# A helical minibinder against a Rhodococcus tail assembly chaperone

The binder covers a largely helical surface of the Rhodococcus tail assembly chaperone, where aromatic and aliphatic side chains lie beside a short loop and are bordered by charged residues. No binder here has been made or assayed; all structures and binding effects are predictions.

Target sequence: MSEAPIEIGSRTSGNVKRFGGTTSTKEPYRFVLADSPEFAVHEPDTGTMLELQSDKTTLRQGLRLLLLDQYDAAEPYIEALPWDEFIEWQRDLFEYFGLDARRFEERQAVNRFERRRRRR

Starting binder, 71 residues: SERLSEEEVRELFRRLRRYDRRIVGGERLSPEEKREMRRIIEALYKSRISYGGSFPEFMDIISAYGRLKAA

Computed backbone of the complex, before any changes:
Amino acid sequence: MSEAPIEIGSRTSGNVKRFGGTTSTKEPYRFVLADSPEFAVHEPDTGTMLELQSDKTTLRQGLRLLLLDQYDAAEPYIEALPWDEFIEWQRDLFEYFGLDARRFEERQAVNRFERRRRRR
Amino acid sequence: SERLSEEEVRELFRRLRRYDRRIVGGERLSPEEKREMRRIIEALYKSRISYGGSFPEFMDIISAYGRLKAA
């Protein structure tokens, strides 16, 4: 029955929407921190974005996910940034890739509202 | 650096979100309120970076700072 997987696929393929095949459309985000070498962040894929949204992901882990093998070289420059420079850099990076921190905040507000309503 | 309790962190985030919602709603904050919002952002950043804050918490801090700067 070599057609059993094909038969299953055939029954669902009539209405199956295909996605994928899209490569990143953005050039890497390039930056320098003070007198550092130039670093580059490639557009995060969906898996990276999902990990970045997890409450289990620390800031350091998130930076490793973005910088990959560059993280160890970048770390001392990141750690030397004043707090507001760090925030501006992160904000610029997220805006470059269209990552929506506002949706994140709105979701938290909705969940808080629903908790306060005392379901029933 | 001064360590905030989890309860203190939750309270600062609550106050930060209140300012953020007011700005999103179109309200103009007074100069004193903007300074307080900035102090809250700095305090949360320093606390959460020192004691293992989550990446989503930093995204909230970043978003609020952007609103403050635009306000």

Each trial mutates the best design so far, the incumbent, and is compared with it.

1. S54K changes a binder loop serine that rests against target Asp55. For this binder, the mutation is predicted to hinder binding severely. No reliable pose emerges, so there are no contacts to explain the loss. The starting design remains the incumbent.

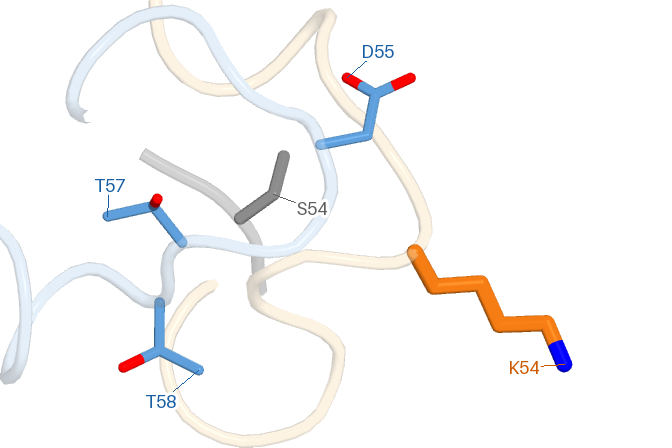
S54K, overlaid on the earlier pose, near target Asp55, Thr57 and Thr58, with the old side chain gray, the new one orange and target residues blue. Throughout, dashed lines are the polar contacts of just the one model drawn; the discussion ignores those that don't recur across predictions.

2. Y45A removes a helix 2 ring lying on target Trp83 and Phe86. It yields a binder expected to grip about as firmly, and is not kept. The alanine only grazes target Trp83 and Ile87, but binder Ile49 now reaches Phe86, perhaps compensating.

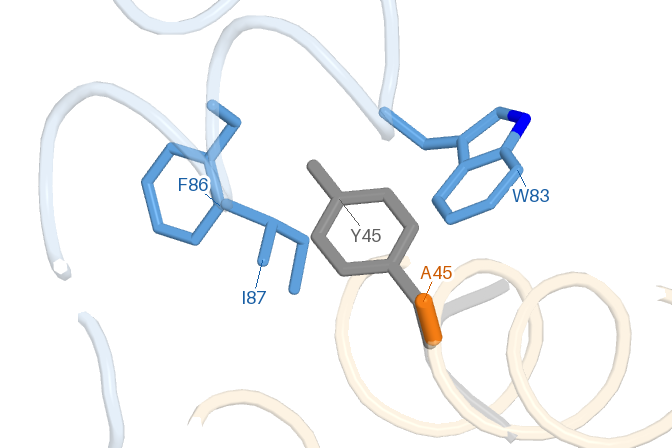
Y45A beside target Trp83, Phe86 and Ile87.

3. D60Y and I62V both fall in helix 3. Binder Asp60 touches target Phe104 and sits near the like-charged Glu105, while binder Ile62 contacts target Ile87, Gln90, Arg91 and Phe94. Modeled together, they appear to enhance binding, and both are kept. The tyrosine lies against Glu105, and the valine retains all but the Phe94 contact. Relief of charge repulsion is a plausible cause, though neither mutation is tried alone.

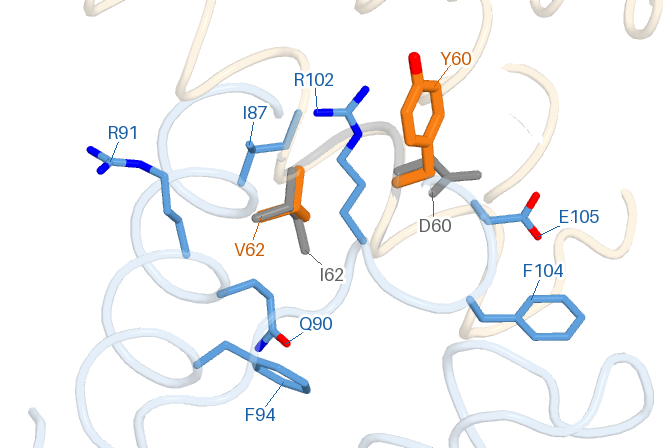
I62V and D60Y among target Ile87, Gln90, Arg91, Phe94, Phe104 and Glu105.

4. I49W and M59I replace a helix 2 isoleucine touching target Leu59 and a helix 3 methionine touching target Phe94. The predicted takeaway is that binding holds steady, so the incumbent stays. The tryptophan spreads across target Leu59, Arg60, Leu63 and Glu79, and the new isoleucine keeps Phe94. Covering more surface brings no evident net benefit.

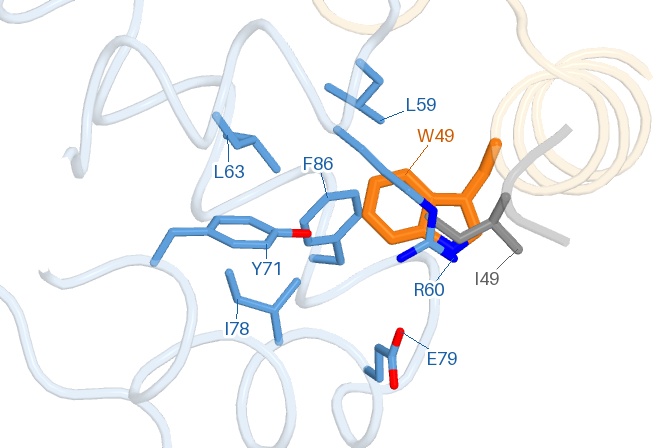
I49W near target Leu59, Arg60, Leu63 and Glu79.

5. F58M and S63E alter helix 3, where the phenylalanine rests on target Leu59 and the serine skims target Ala101 and Arg102. Computationally, this binder compares very unfavorably with the incumbent and is dropped. The pose moves, with the methionine still on Leu59. The glutamate hydrogen-bonds to the Ala101 backbone but presses against target Asp100. Either that repulsion or the lost ring could be responsible.

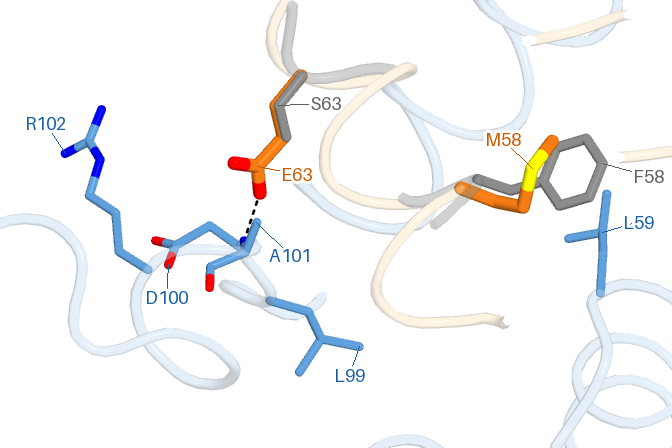
S63E and F58M with target Leu59, Asp100, Ala101 and Arg102.

6. I49E and P56L replace the isoleucine on target Leu59 and a proline, early in helix 3, that touches target Gln53 and Ser54. For this binder, the pair is predicted to help binding, and both carry forward. The glutamate forms a salt bridge with target Arg60, while the leucine contacts target Gln53, Phe104 and Arg107. The binder also resettles, bringing helix 1 against target Ala109, Arg112 and Arg116. Charge pairing, hydrophobic packing and the new pose may all contribute.

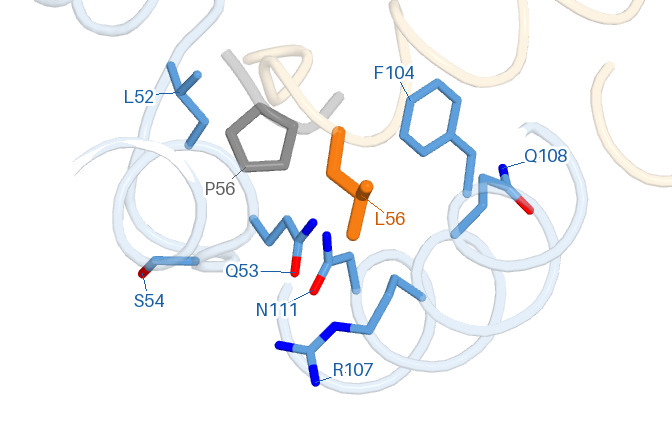
P56L near target Gln53, Ser54, Phe104 and Arg107.

7. F58W enlarges the binder ring on target Leu59. It yields a design expected to grip about as firmly as the incumbent, and is not adopted. The tryptophan finds no partner beyond Leu59. Elsewhere, binder Phe55 regains contact with target Thr57 while binder Glu57 loses its salt bridge to target Arg112, changes that may offset each other.

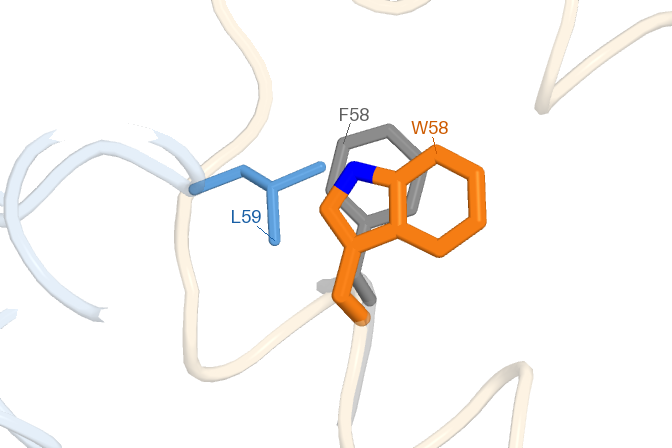
F58W beside target Leu59.

8. Y65E replaces a helix 3 tyrosine lying across target Trp83, Ile87 and Glu88. In the model, it appears to impair binding greatly, and is rejected. The glutamate pairs with target Arg91, but the pose shifts and helix 1 loses its recently gained contacts. A salt bridge seems a poor substitute for a ring covering this hydrophobic patch.

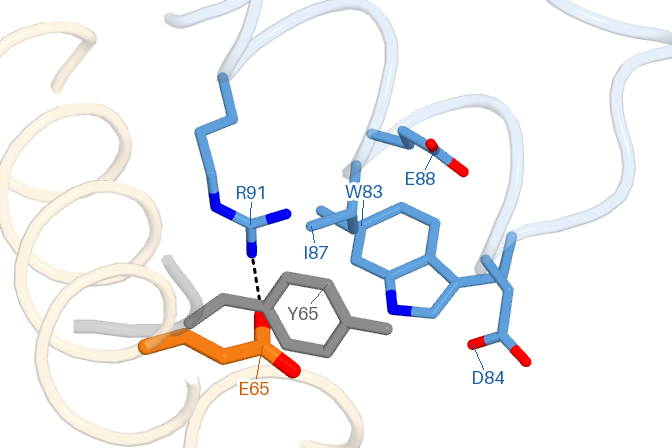
Y65E near target Trp83, Ile87, Glu88 and Arg91.

9. E42R and Y45T change two helix 2 residues that touch target Trp83, the tyrosine also contacting target Phe86. The takeaway from the prediction is that binding deteriorates sharply, so neither is kept. Both new side chains reach Trp83, but the threonine exchanges Phe86 for target Ile87, and helix 1 contacts rearrange as the pose moves. Since alanine was tolerated at 45 earlier, the charge reversal is suspect, although threonine's poor fit to helices may also matter.

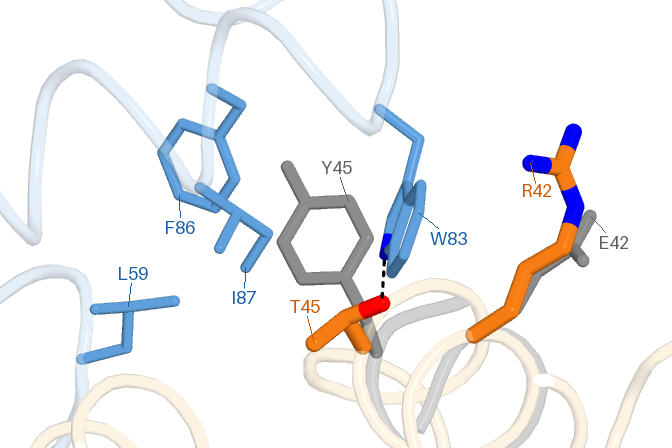
Y45T and E42R near target Trp83, Phe86 and Ile87.

10. E42R and E49W replace the binder glutamates that touch target Trp83 and pair with target Arg60, respectively. Computationally, this binder compares unfavorably, and the incumbent stays. The arginine remains on Trp83, and the tryptophan trades the salt bridge for packing on target Leu59, Arg60, Leu63, Ile78 and Glu79. In the shifted pose, binder Arg17 and Arg21 approach target Arg112, so both repulsion and the lost bridge may cost something.

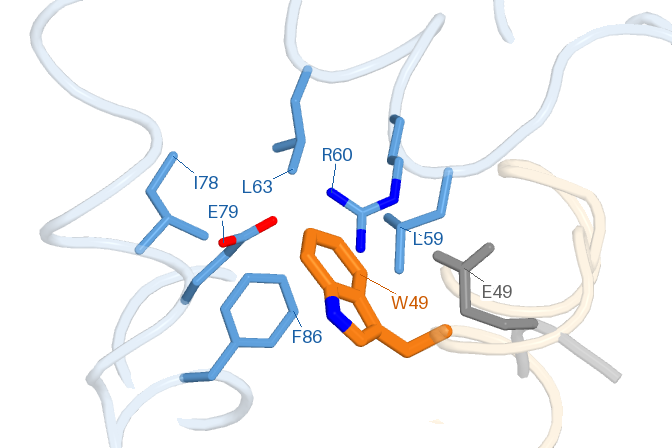
E49W, with the old binder overlaid on the new pose, near target Leu59, Arg60, Leu63, Ile78 and Glu79.

11. R17L and L56E change a helix 1 arginine on target Ala109 and the leucine on target Gln53, Phe104 and Arg107. For this binder, the pair is predicted to hinder binding and is discarded. Binder Leu17 keeps Ala109, whereas binder Glu56 touches target Gln53 and Gln108 and leaves Phe104. Losing that hydrophobic contact is a likely cause, though the mutations are not separated.

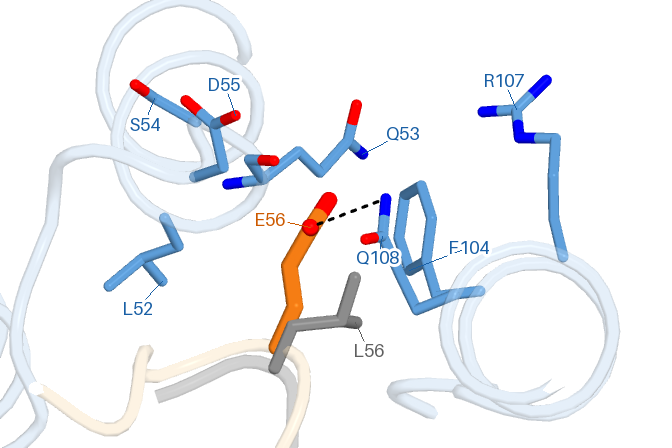
L56E near target Gln53, Phe104, Arg107 and Gln108.

12. S54K returns, with the binder serine now only brushing target Asp55, Thr57, Thr58 and Leu59. It yields a binder expected to grip more firmly, and becomes the incumbent. The lysine lies against the acidic Asp55, but it also nears target Arg112, and two salt bridges vanish elsewhere, so the contacts explain little of the gain. The contrast with trial 1 suggests that this mutation depends on the intervening changes.

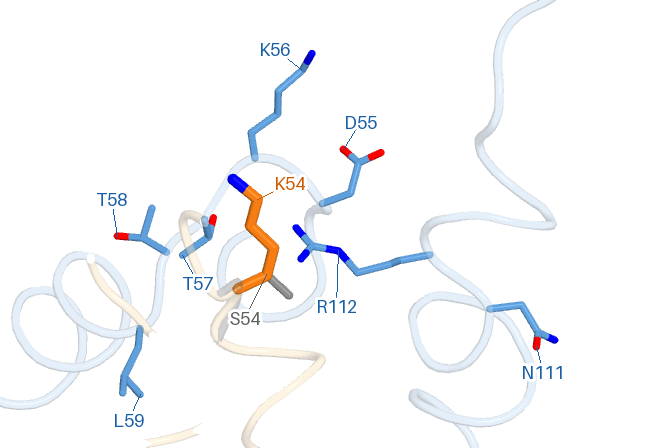
S54K beside target Asp55, Thr57, Thr58, Leu59 and Arg112.

13. F58W is also retried, again replacing the ring on target Leu59. Modeled in this background, it appears to impair binding and is set aside. The tryptophan now reaches target Phe86 and Ile87 as well. The contacts do not explain the decline, but the larger ring has helped in neither background.

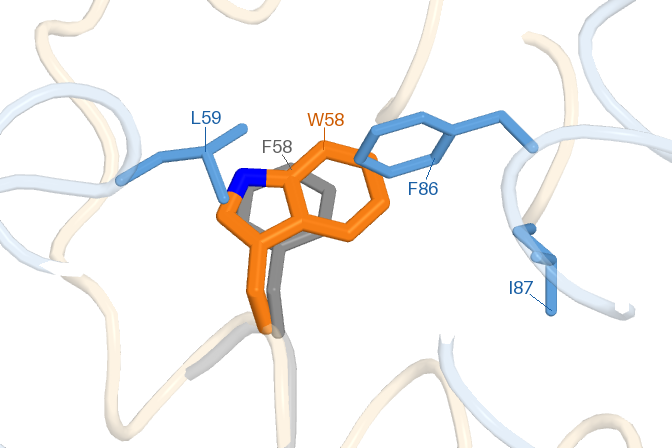
F58W with target Leu59, Phe86 and Ile87.

14. V9L and F58M alter a helix 1 valine on target Phe113 and the phenylalanine on target Leu59. The predicted takeaway is that binding deteriorates greatly, and neither is kept. The leucine scarcely meets Phe113, the methionine stays on Leu59, and binder Arg48 loses its salt bridge to target Glu79. Both designs with F58M fare very poorly, hinting that the ring matters, though each carries a second mutation.

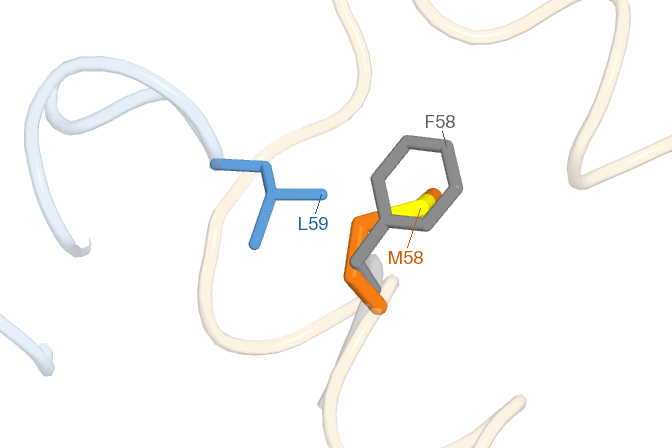
F58M beside target Leu59.

15. Y45F and K54Y change the tyrosine on target Trp83 and Phe86 and the lysine on target Asp55. Computationally, this binder compares very unfavorably and is rejected. The phenylalanine keeps both aromatic partners, while the new tyrosine touches target Asp55 and Lys56. The pose shifts, and binder Arg48 and Glu49 lose their salt bridges to target Glu79 and Arg60. With packing at 45 preserved, the loop mutation seems the likelier cause.

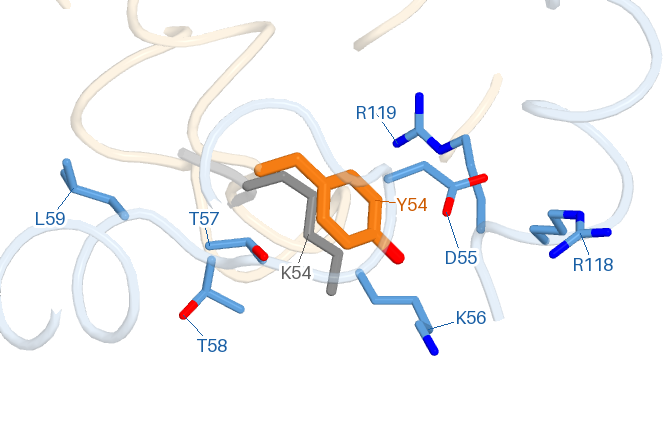
K54Y near target Asp55, Lys56 and Thr57.

16. L56V and Y60E replace the leucine on target Gln53, Phe104 and Gln108 and the tyrosine on target Glu105. For this binder, the pair is predicted to hinder binding, so the incumbent stands. The valine keeps all three partners, but the glutamate hardly touches Glu105, and binder Val62 loses target Gln90 and Phe94. An acid at 60 may again be unwelcome, although the smaller valine could contribute.

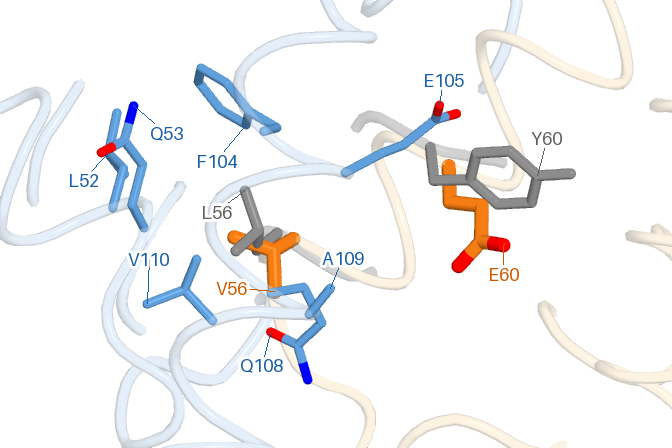
L56V and Y60E near target Gln53, Phe104, Glu105 and Gln108.

The best design is that of trial 12, carrying I49E, S54K, P56L, D60Y and I62V. Its interface is modeled confidently, and it is predicted to bind far better than the start.

Final binder: SERLSEEEVRELFRRLRRYDRRIVGGERLSPEEKREMRRIIEALYKSRESYGGKFLEFMYIVSAYGRLKAA

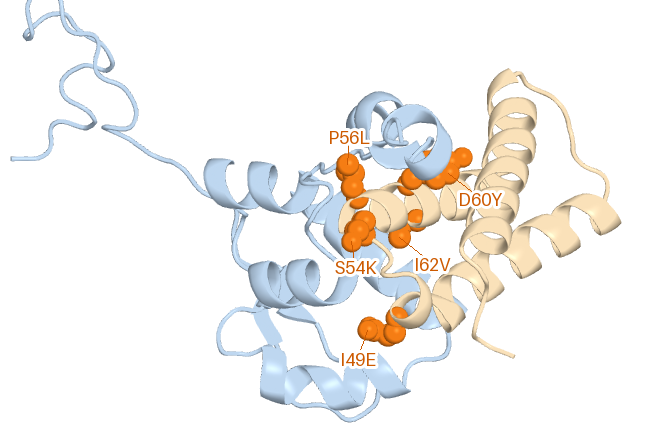
The final complex, with the target pale blue, the binder pale orange and side chains that differ from the start as orange spheres.

The predictions favor a hydrophobic helix 3 face, with Phe55 against target Leu52, Leu59, Leu66 and Phe94, Phe58 on target Leu59, and aliphatic residues at binder 59 and 62 around target Phe94. Binder Gly53 and Phe55 add backbone hydrogen bonds to target Leu59 and Thr57, though neither is mutated here. The clearest side-chain preference is for tyrosine over glutamate at binder 65, covering target Trp83 and Ile87.

Around this core, the favored design places leucine at 56 against target Phe104, tyrosine at 60 against target Glu105, and glutamate at 49 opposite target Arg60, all introduced in paired mutations. Lysine at 54, beside target Asp55, is favored only in the later background. The predictions argue against tryptophan at 58 and, less certainly, against methionine there, arginine at 42, tyrosine at 54, and acids at 56, 60 or 63.